The target is an LSM domain-containing protein from Lachnospiraceae: MLNEMEMKMHQAFGKDVRVTCKDGTVIEGHCTDFIQAIDNEPEVTEIGVLRGTMNLVGITEPEIEKIEYLD

The starting binder is a nanobody (VHH): QVKLEESGGGLVQAGGSLRLSCAASGRTSGIRFMGWFRQTPGKERELVAAIFLFSGYTHYADSVKGRFTISRDNAKSTVYLQMNSLKPEDTAVYYCAAQDWRIRGDYWGPGTQVTVSS

Predicted structure:
Amino acid sequence: MLNEMEMKMHQAFGKDVRVTCKDGTVIEGHCTDFIQAIDNEPEVTEIGVLRGTMNLVGITEPEIEKIEYLD
Amino acid sequence: QVKLEESGGGLVQAGGSLRLSCAASGRTSGIRFMGWFRQTPGKERELVAAIFLFSGYTHYADSVKGRFTISRDNAKSTVYLQMNSLKPEDTAVYYCAAQDWRIRGDYWGPGTQVTVSS
Repeated sequence: MLNEMEMKMHQAFGKDVRVTCKDGTVIEGHCTDFIQAIDNEPEVTEIGVLRGTMNLVGITEPEIEKIEYLD
Repeated sequence: QVKLEESGGGLVQAGGSLRLSCAASGRTSGIRFMGWFRQTPGKERELVAAIFLFSGYTHYADSVKGRFTISRDNAKSTVYLQMNSLKPEDTAVYYCAAQDWRIRGDYWGPGTQVTVSS
């Protein structure tokens, strides 16, 4: 069962997003992947965000402050 | 620290196949994804393929979908790139990359040359 942030992460799949992390980092790009916690180690929900053509960043649910959908 | 070592590059004729390997050693417990990038002279590095190590999810650039396959060795921190139906346009230096979740840091291998002749 997904919590509120995890539902926002699921909704990000396939969209352009701006992710603000709790450490102040901002990651903007295309969300290419949604990985459920049960399928991951450590067991946390994760999205992949491709910045430009060369930078795929994995961002886990505990790291996220907010997600903005740019589409 | 994490060290990445690539192998398997070389010269191959168009239509042929190569298999690249990338072994990660050192403090690898925090590595969440590994992948392959390539670069030709005068262009930026581009992502070719990536795998999230524990989930097994994969991502491919459109230009290689259906021809390249990324996979992993569960017993070792090694990923592979199987490159089939190679074209001269695939000629590049191929770099292995890994992301460590804990420091949000990227590691890069030294690169291996792949040359596809017509």

The target site spans strand residues around T32 to I35, E46 to L50 and M54 to T60, plus the nearby stretch from D39 to P42. It mixes hydrophobic side chains with acids such as D23, D33, D39, E46 and E63. Numbering runs sequentially along each chain, with no antibody scheme.

All structures and outcomes here are computed predictions, untested in the lab. Each design is built on and compared with the baseline, the best design so far. The starting nanobody has no reliably predicted position on the target.

## Design 1: F33W

Problem: What happens when F33W enlarges an aromatic ring in the binder's CDR1?

Solution: The design ranks about the same, and the swap is dropped. Neither version settles into a dependable pose, so there are no contacts to compare.

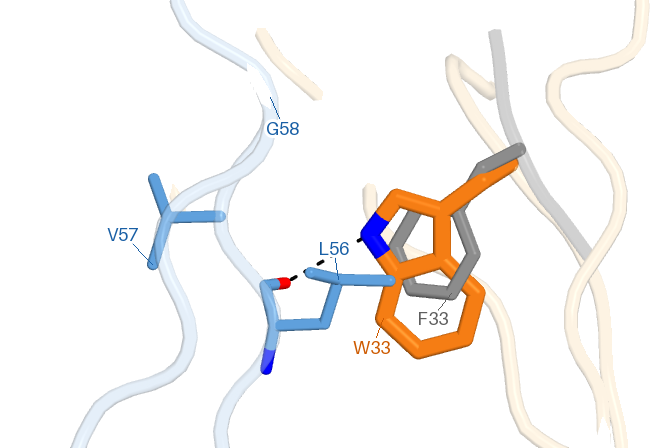
F33W near target L56, V57 and G58, with the old side chain in gray, the new one in orange and target residues in blue. These views use one predicted model apiece and draw its polar contacts as dashes; a bond that most other predictions lack is treated as absent in the text.

## Design 2: F54I+S55N+R104H

Problem: How does the binder fare with F54I+S55N+R104H, which changes both CDR2 and CDR3?

Solution: It ranks worse, so the baseline stays. The swaps remove an aromatic ring, lengthen a polar side chain and give up a positive charge. With the pose still uncertain, none can be singled out as the cause.

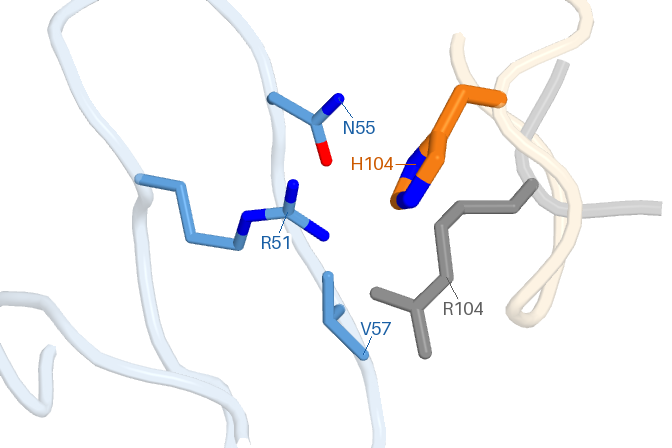
R104H near target R51, N55 and V57, with the old binder laid onto the new pose.

## Design 3: F54L

Problem: Can leucine stand in for phenylalanine in CDR2, with F54L alone?

Solution: This design ranks worse and is set aside. Leucine is hydrophobic but lacks a flat ring, which may matter, though there is no trustworthy interface to show why.

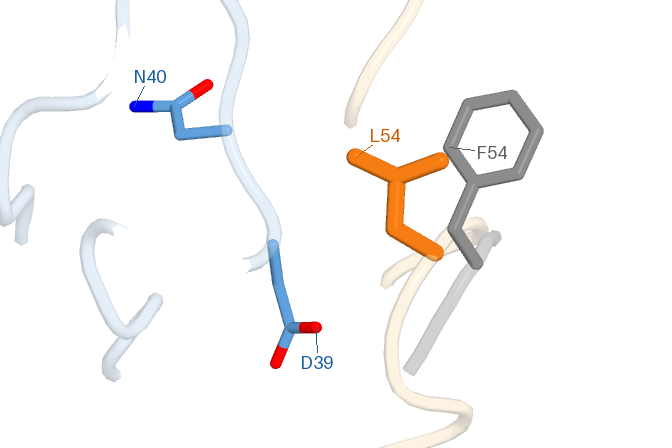
F54L near target D39 and N40, with the old binder laid onto the new pose.

## Design 4: F52W

Problem: What does F52W, a larger ring in CDR2, do?

Solution: It ranks better and becomes the baseline. A defined pose now appears, with binder W52 resting against target D33, I35, E46, G48 and G58 and hydrogen bonding to D33.

Glycines leave room for a broad ring to lie close to a strand, and tryptophan has an NH donor that phenylalanine lacks. Together, these features probably anchor the binder.

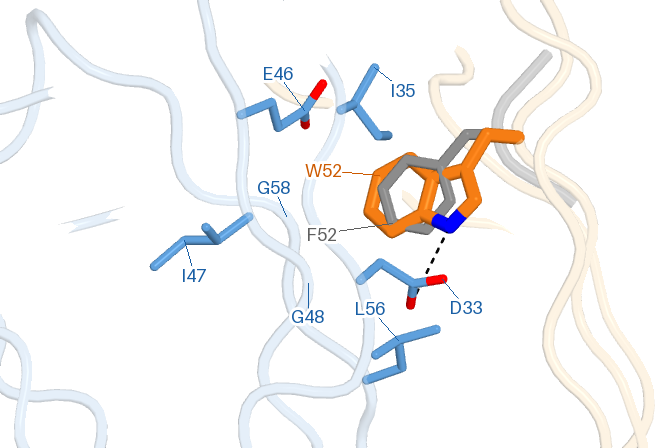
F52W among target D33, I35, E46, I47, G48, L56 and G58.

## Design 5: F54L with W52

Problem: How does F54L behave with binder W52 in place?

Solution: The design ranks worse and is not kept. Binder F54 lies against target D39, N40 and E41, whereas with leucine the pose becomes uncertain again. A flat aromatic face seems to suit this polar stretch better than a branched side chain.

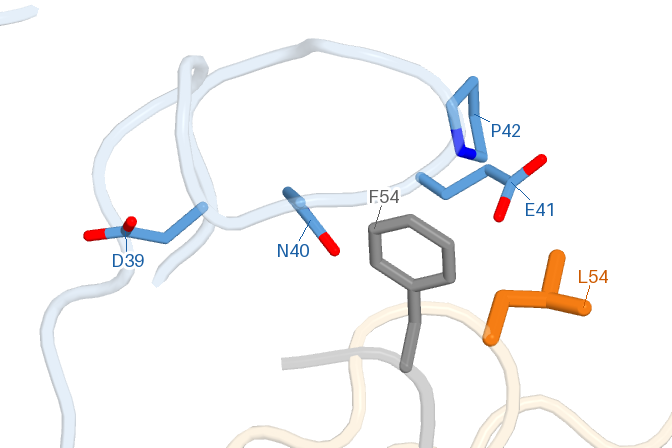
F54L beside target D39, N40, E41 and P42.

## Design 6: Q99W

Problem: What comes of Q99W, which trades a polar CDR3 side chain for a large aromatic one?

Solution: It ranks far better, giving a new baseline. Binder Q99 hydrogen bonds to the backbone of target L56 and G58 and touches V57. W99 gives up those bonds and covers V57 and G58.

Binder F33 also gains contact with that pair, and binder R32 with target E46, while binder W52 loses target G58. Burying this strand surface appears to be worth more than the glutamine's hydrogen bonds.

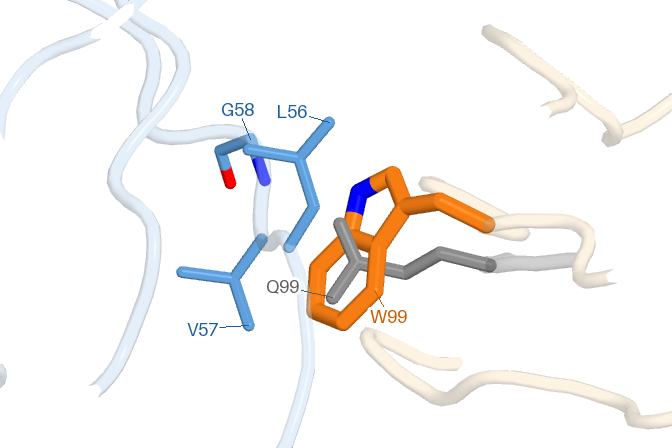
Q99W beside target L56, V57 and G58.

## Design 7: W52F+L53W+W101R

Problem: What follows from W52F+L53W in CDR2, combined with W101R in CDR3?

Solution: The combination ranks far worse and is discarded. The pose is no longer dependable. In the baseline, binder L53 has no lasting target contact, binder W101 touches target P42, and binder W52 has its broad footprint and bond to target D33. Given design 4, losing W52 is the likeliest cause, although the other swaps may contribute.

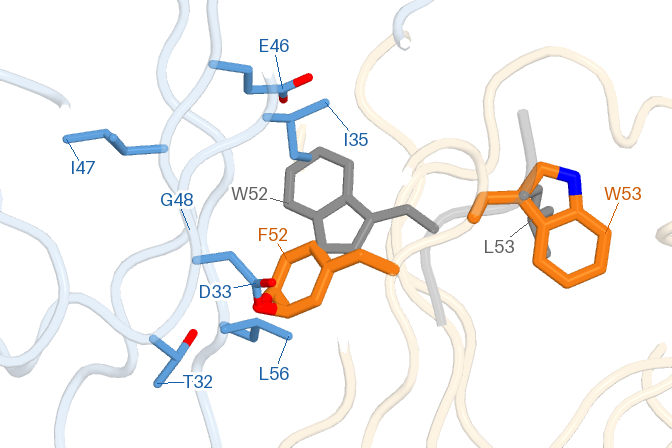
W52F and L53W with target T32, D33, I35, E46, I47, G48 and L56.

## Design 8: A50P+S55A+W101R

Problem: How does A50P+S55A in CDR2 fare alongside W101R?

Solution: This design ranks better, and all three swaps join the baseline. Binder P50 sits against target L56, which alanine only grazes. Binder A55 touches target D39 just as serine does. Binder R101 gives up tryptophan's contact with target P42 and only brushes T60 and E63.

Elsewhere, binder R32 gains a hydrogen bond to target N40, and framework F37 and R45 meet target M54. Binder R32, F33 and F37 lose packing against target E46, G58 and L50, respectively. This design alone cannot divide the credit among the swaps.

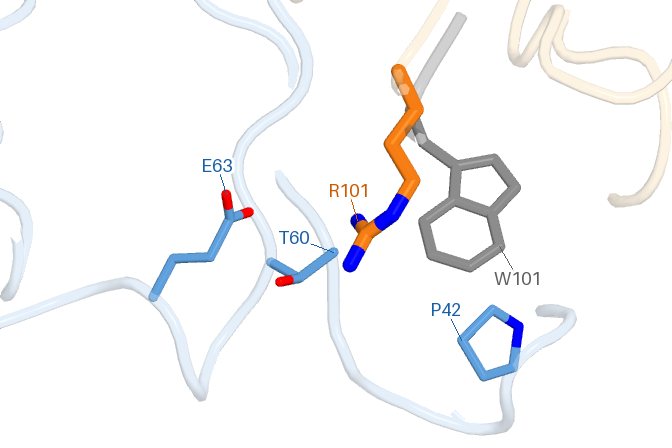
W101R with target P42, T60 and E63.

## Design 9: R32F

Problem: What is the effect of R32F, an aromatic ring in place of a CDR1 charge?

Solution: It ranks far worse, leaving the baseline unchanged. Binder R32 forms a salt bridge with target E46 and hydrogen bonds to N40 and the backbone of E41. Phenylalanine leans on target E46 and G58 but can make none of those bonds. This acidic spot apparently needs a charged hydrogen bond donor.

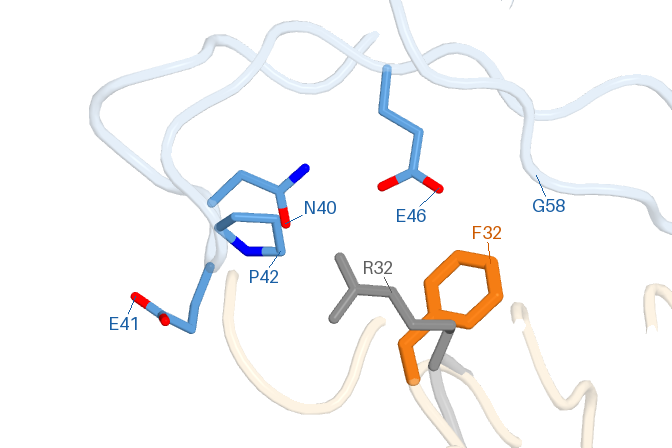
R32F near target N40, E41, P42, E46 and G58.

## Design 10: R32K

Problem: And what about R32K, a different positive side chain at that position?

Solution: The ranking is about level, and the baseline keeps arginine. Binder K32 makes the same bonds to target N40, E41 and E46, while binder W52 loses its touch on target G58. A long, positive donor seems to be what counts.

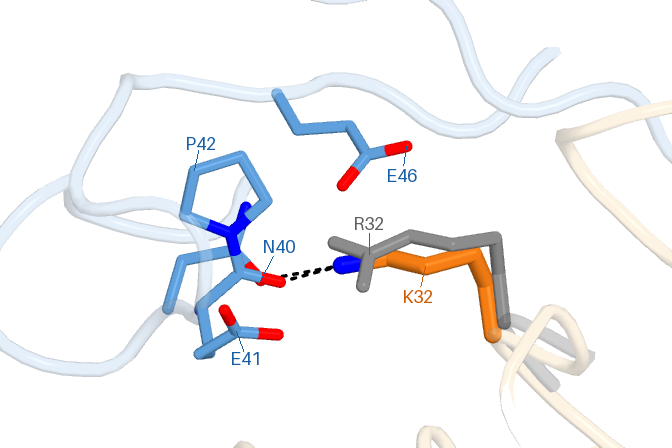
R32K near target N40, E41, P42 and E46.

## Design 11: P50R+W99T+R104K

Problem: What happens with P50R in CDR2 and W99T+R104K in CDR3?

Solution: The design ranks far worse and goes no further. Binder R50 still touches target L56, adding a hydrogen bond to T32 and a salt bridge to D33. Binder T99, however, only skims target L56, leaving tryptophan's place on V57 and G58. Binder K104 loses arginine's salt bridges to target D23 and E63, which binder R102 takes over while also bonding to target T25.

Binder F33 loses target V57, and framework L47 loses target L50 and its backbone bond to T53. The new polar contacts apparently cannot offset these losses, though no single swap can be blamed.

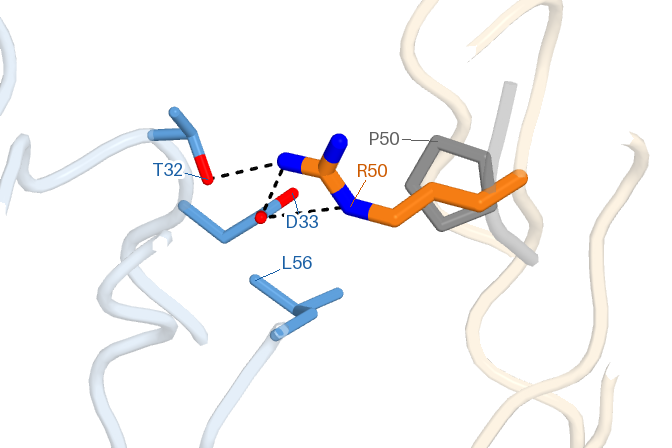
P50R beside target T32, D33 and L56.

## Design 12: H59N

Problem: Can asparagine do the job of histidine in CDR2, with H59N?

Solution: The swap ranks far worse and is dropped. Binder H59 rests on target T32 and hydrogen bonds to D33, whereas N59 bonds only to the backbone of T32. The smaller amide probably cannot supply the packing and the acid contact together.

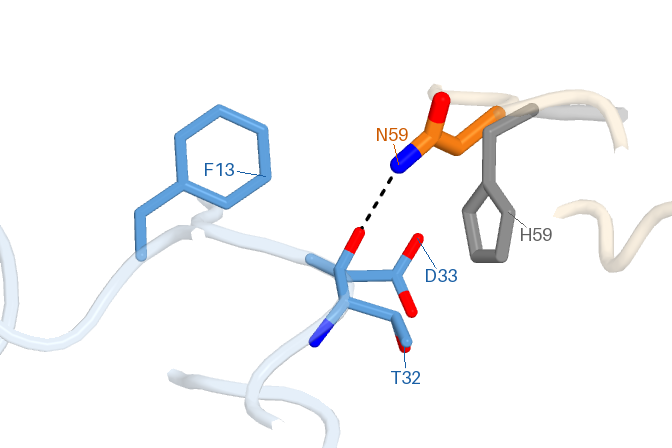
H59N near target F13, T32 and D33.

## Design 13: W99L

Problem: What does W99L, a smaller hydrophobic side chain in CDR3, change?

Solution: It ranks far worse, so tryptophan stays. Binder L99 no longer covers target V57 and G58 and hardly reaches L56. Binder R32 also loses its hydrogen bonds to target N40 and E41. Hydrophobicity alone looks insufficient: the broad ring seems to fill this space and help hold CDR1 in position.

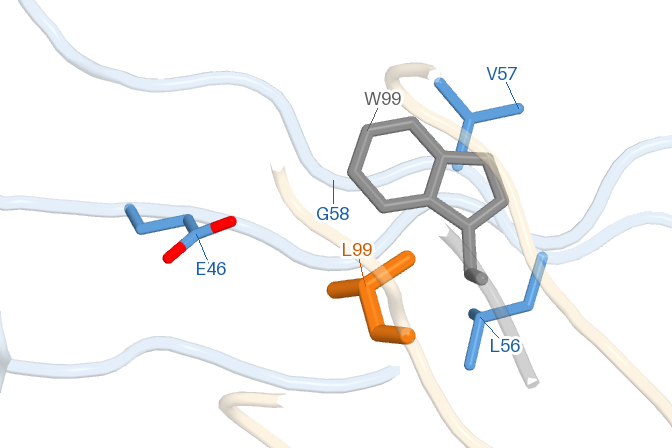
W99L near target E46, L56, V57 and G58.

## Design 14: P50A

Problem: What if P50A returns this CDR2 position to its starting residue?

Solution: The reversal ranks far worse, and proline is retained. Alanine only grazes target L56, where proline fits snugly, and binder W52 trades contact with target G58 for I47.

This isolates binder P50 as important to the baseline. Its ring probably fills space beside target L56 and may also stiffen the binder's backbone.

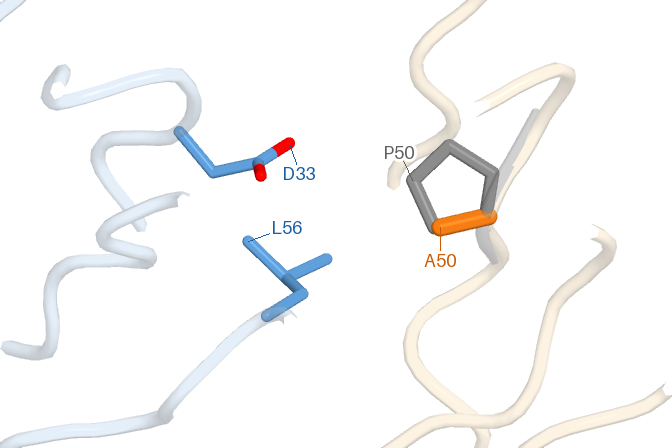
P50A near target D33 and L56.

## Design 15: F54Y

Problem: How does F54Y, which adds a hydroxyl to a CDR2 ring, compare?

Solution: It ranks about the same, and the baseline keeps phenylalanine. Binder Y54 lies on the same target residues, D39, N40 and E41, with no new hydrogen bond. Taken with the leucine designs, this suggests that the ring is the useful feature.

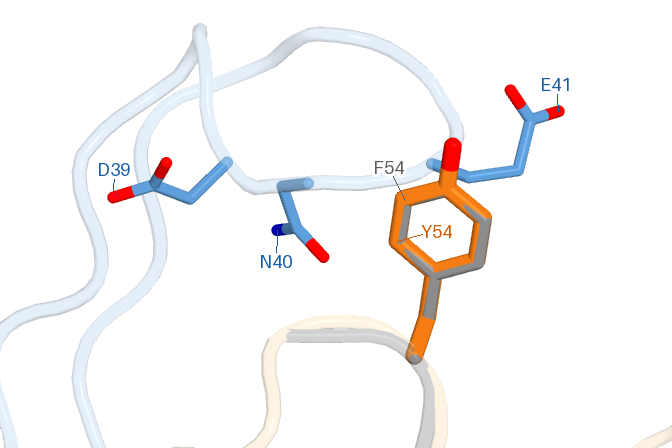
F54Y beside target D39, N40 and E41.

## Design 16: H59R

Problem: What does H59R do, placing a positive charge near target D33?

Solution: The design ranks worse and is not adopted. Like histidine, binder R59 touches target T32. It also hydrogen bonds to that residue, and both packs against target D33 and forms a salt bridge with it.

However, binder Y57 shifts its packing from target F34 to D33 and loses its bond to D39, while binder L47 loses target L50. The long arginine may win its own contacts at its neighbours' expense.

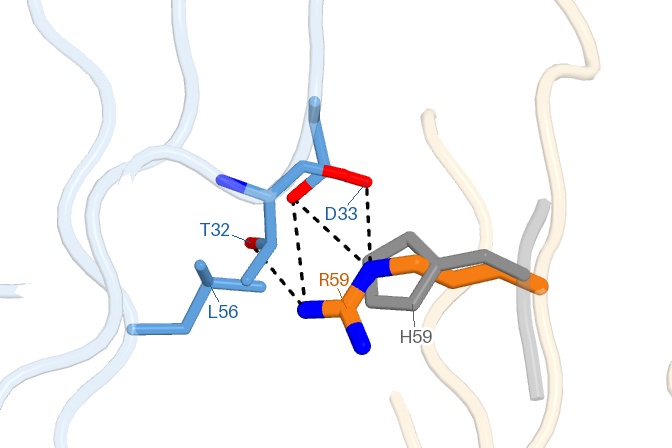
H59R near target T32, D33 and L56.

## What this target wants

The best design overall is design 8, which carries A50P+F52W+S55A+Q99W+W101R, ranks far better than the start and has a confidently predicted interface: QVKLEESGGGLVQAGGSLRLSCAASGRTSGIRFMGWFRQTPGKERELVAPIWLFAGYTHYADSVKGRFTISRDNAKSTVYLQMNSLKPEDTAVYYCAAWDRRIRGDYWGPGTQVTVSS

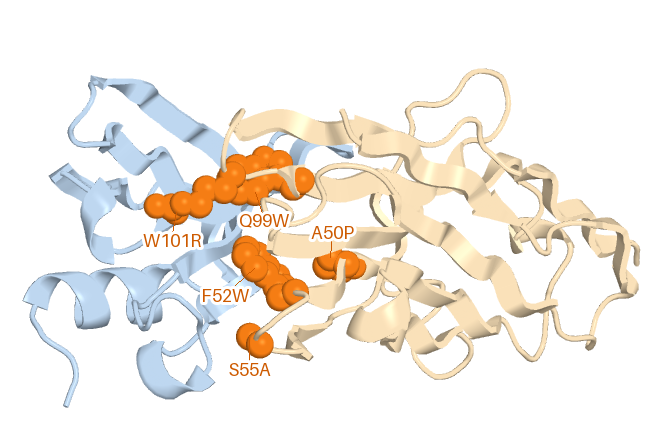
The whole final complex, with the target in pale blue, the binder in pale orange and side chains that differ from the start as orange spheres.

The predictions favor tryptophan at binder positions 52 and 99. The first spreads over target I35, E46 and G48 while bonding to D33, and the second covers target V57 and G58. Proline suits binder position 50, against target L56, and phenylalanine or tyrosine suits binder position 54, against target D39 to E41.

Among the polar contacts, they favor arginine or lysine at binder position 32, facing target N40, E41 and E46, and histidine at binder position 59, beside target T32 and D33.

Other contacts support the modelled interface without being isolated by a swap in this pose. Binder R104 pairs with target D23 and E63, binder Y57 meets target F34, I35 and D39, and binder F33 meets target L56 and V57. The framework also takes part, with F37, R45 and W108 gathered around target M54.

The predictions argue against shrinking the rings at binder positions 52 and 99, using leucine at 54 or alanine at 50, replacing the charge at 32 with a hydrophobic ring, and putting asparagine or arginine at 59. Even on this acidic surface, an extra salt bridge is not favored when the surrounding packing is lost.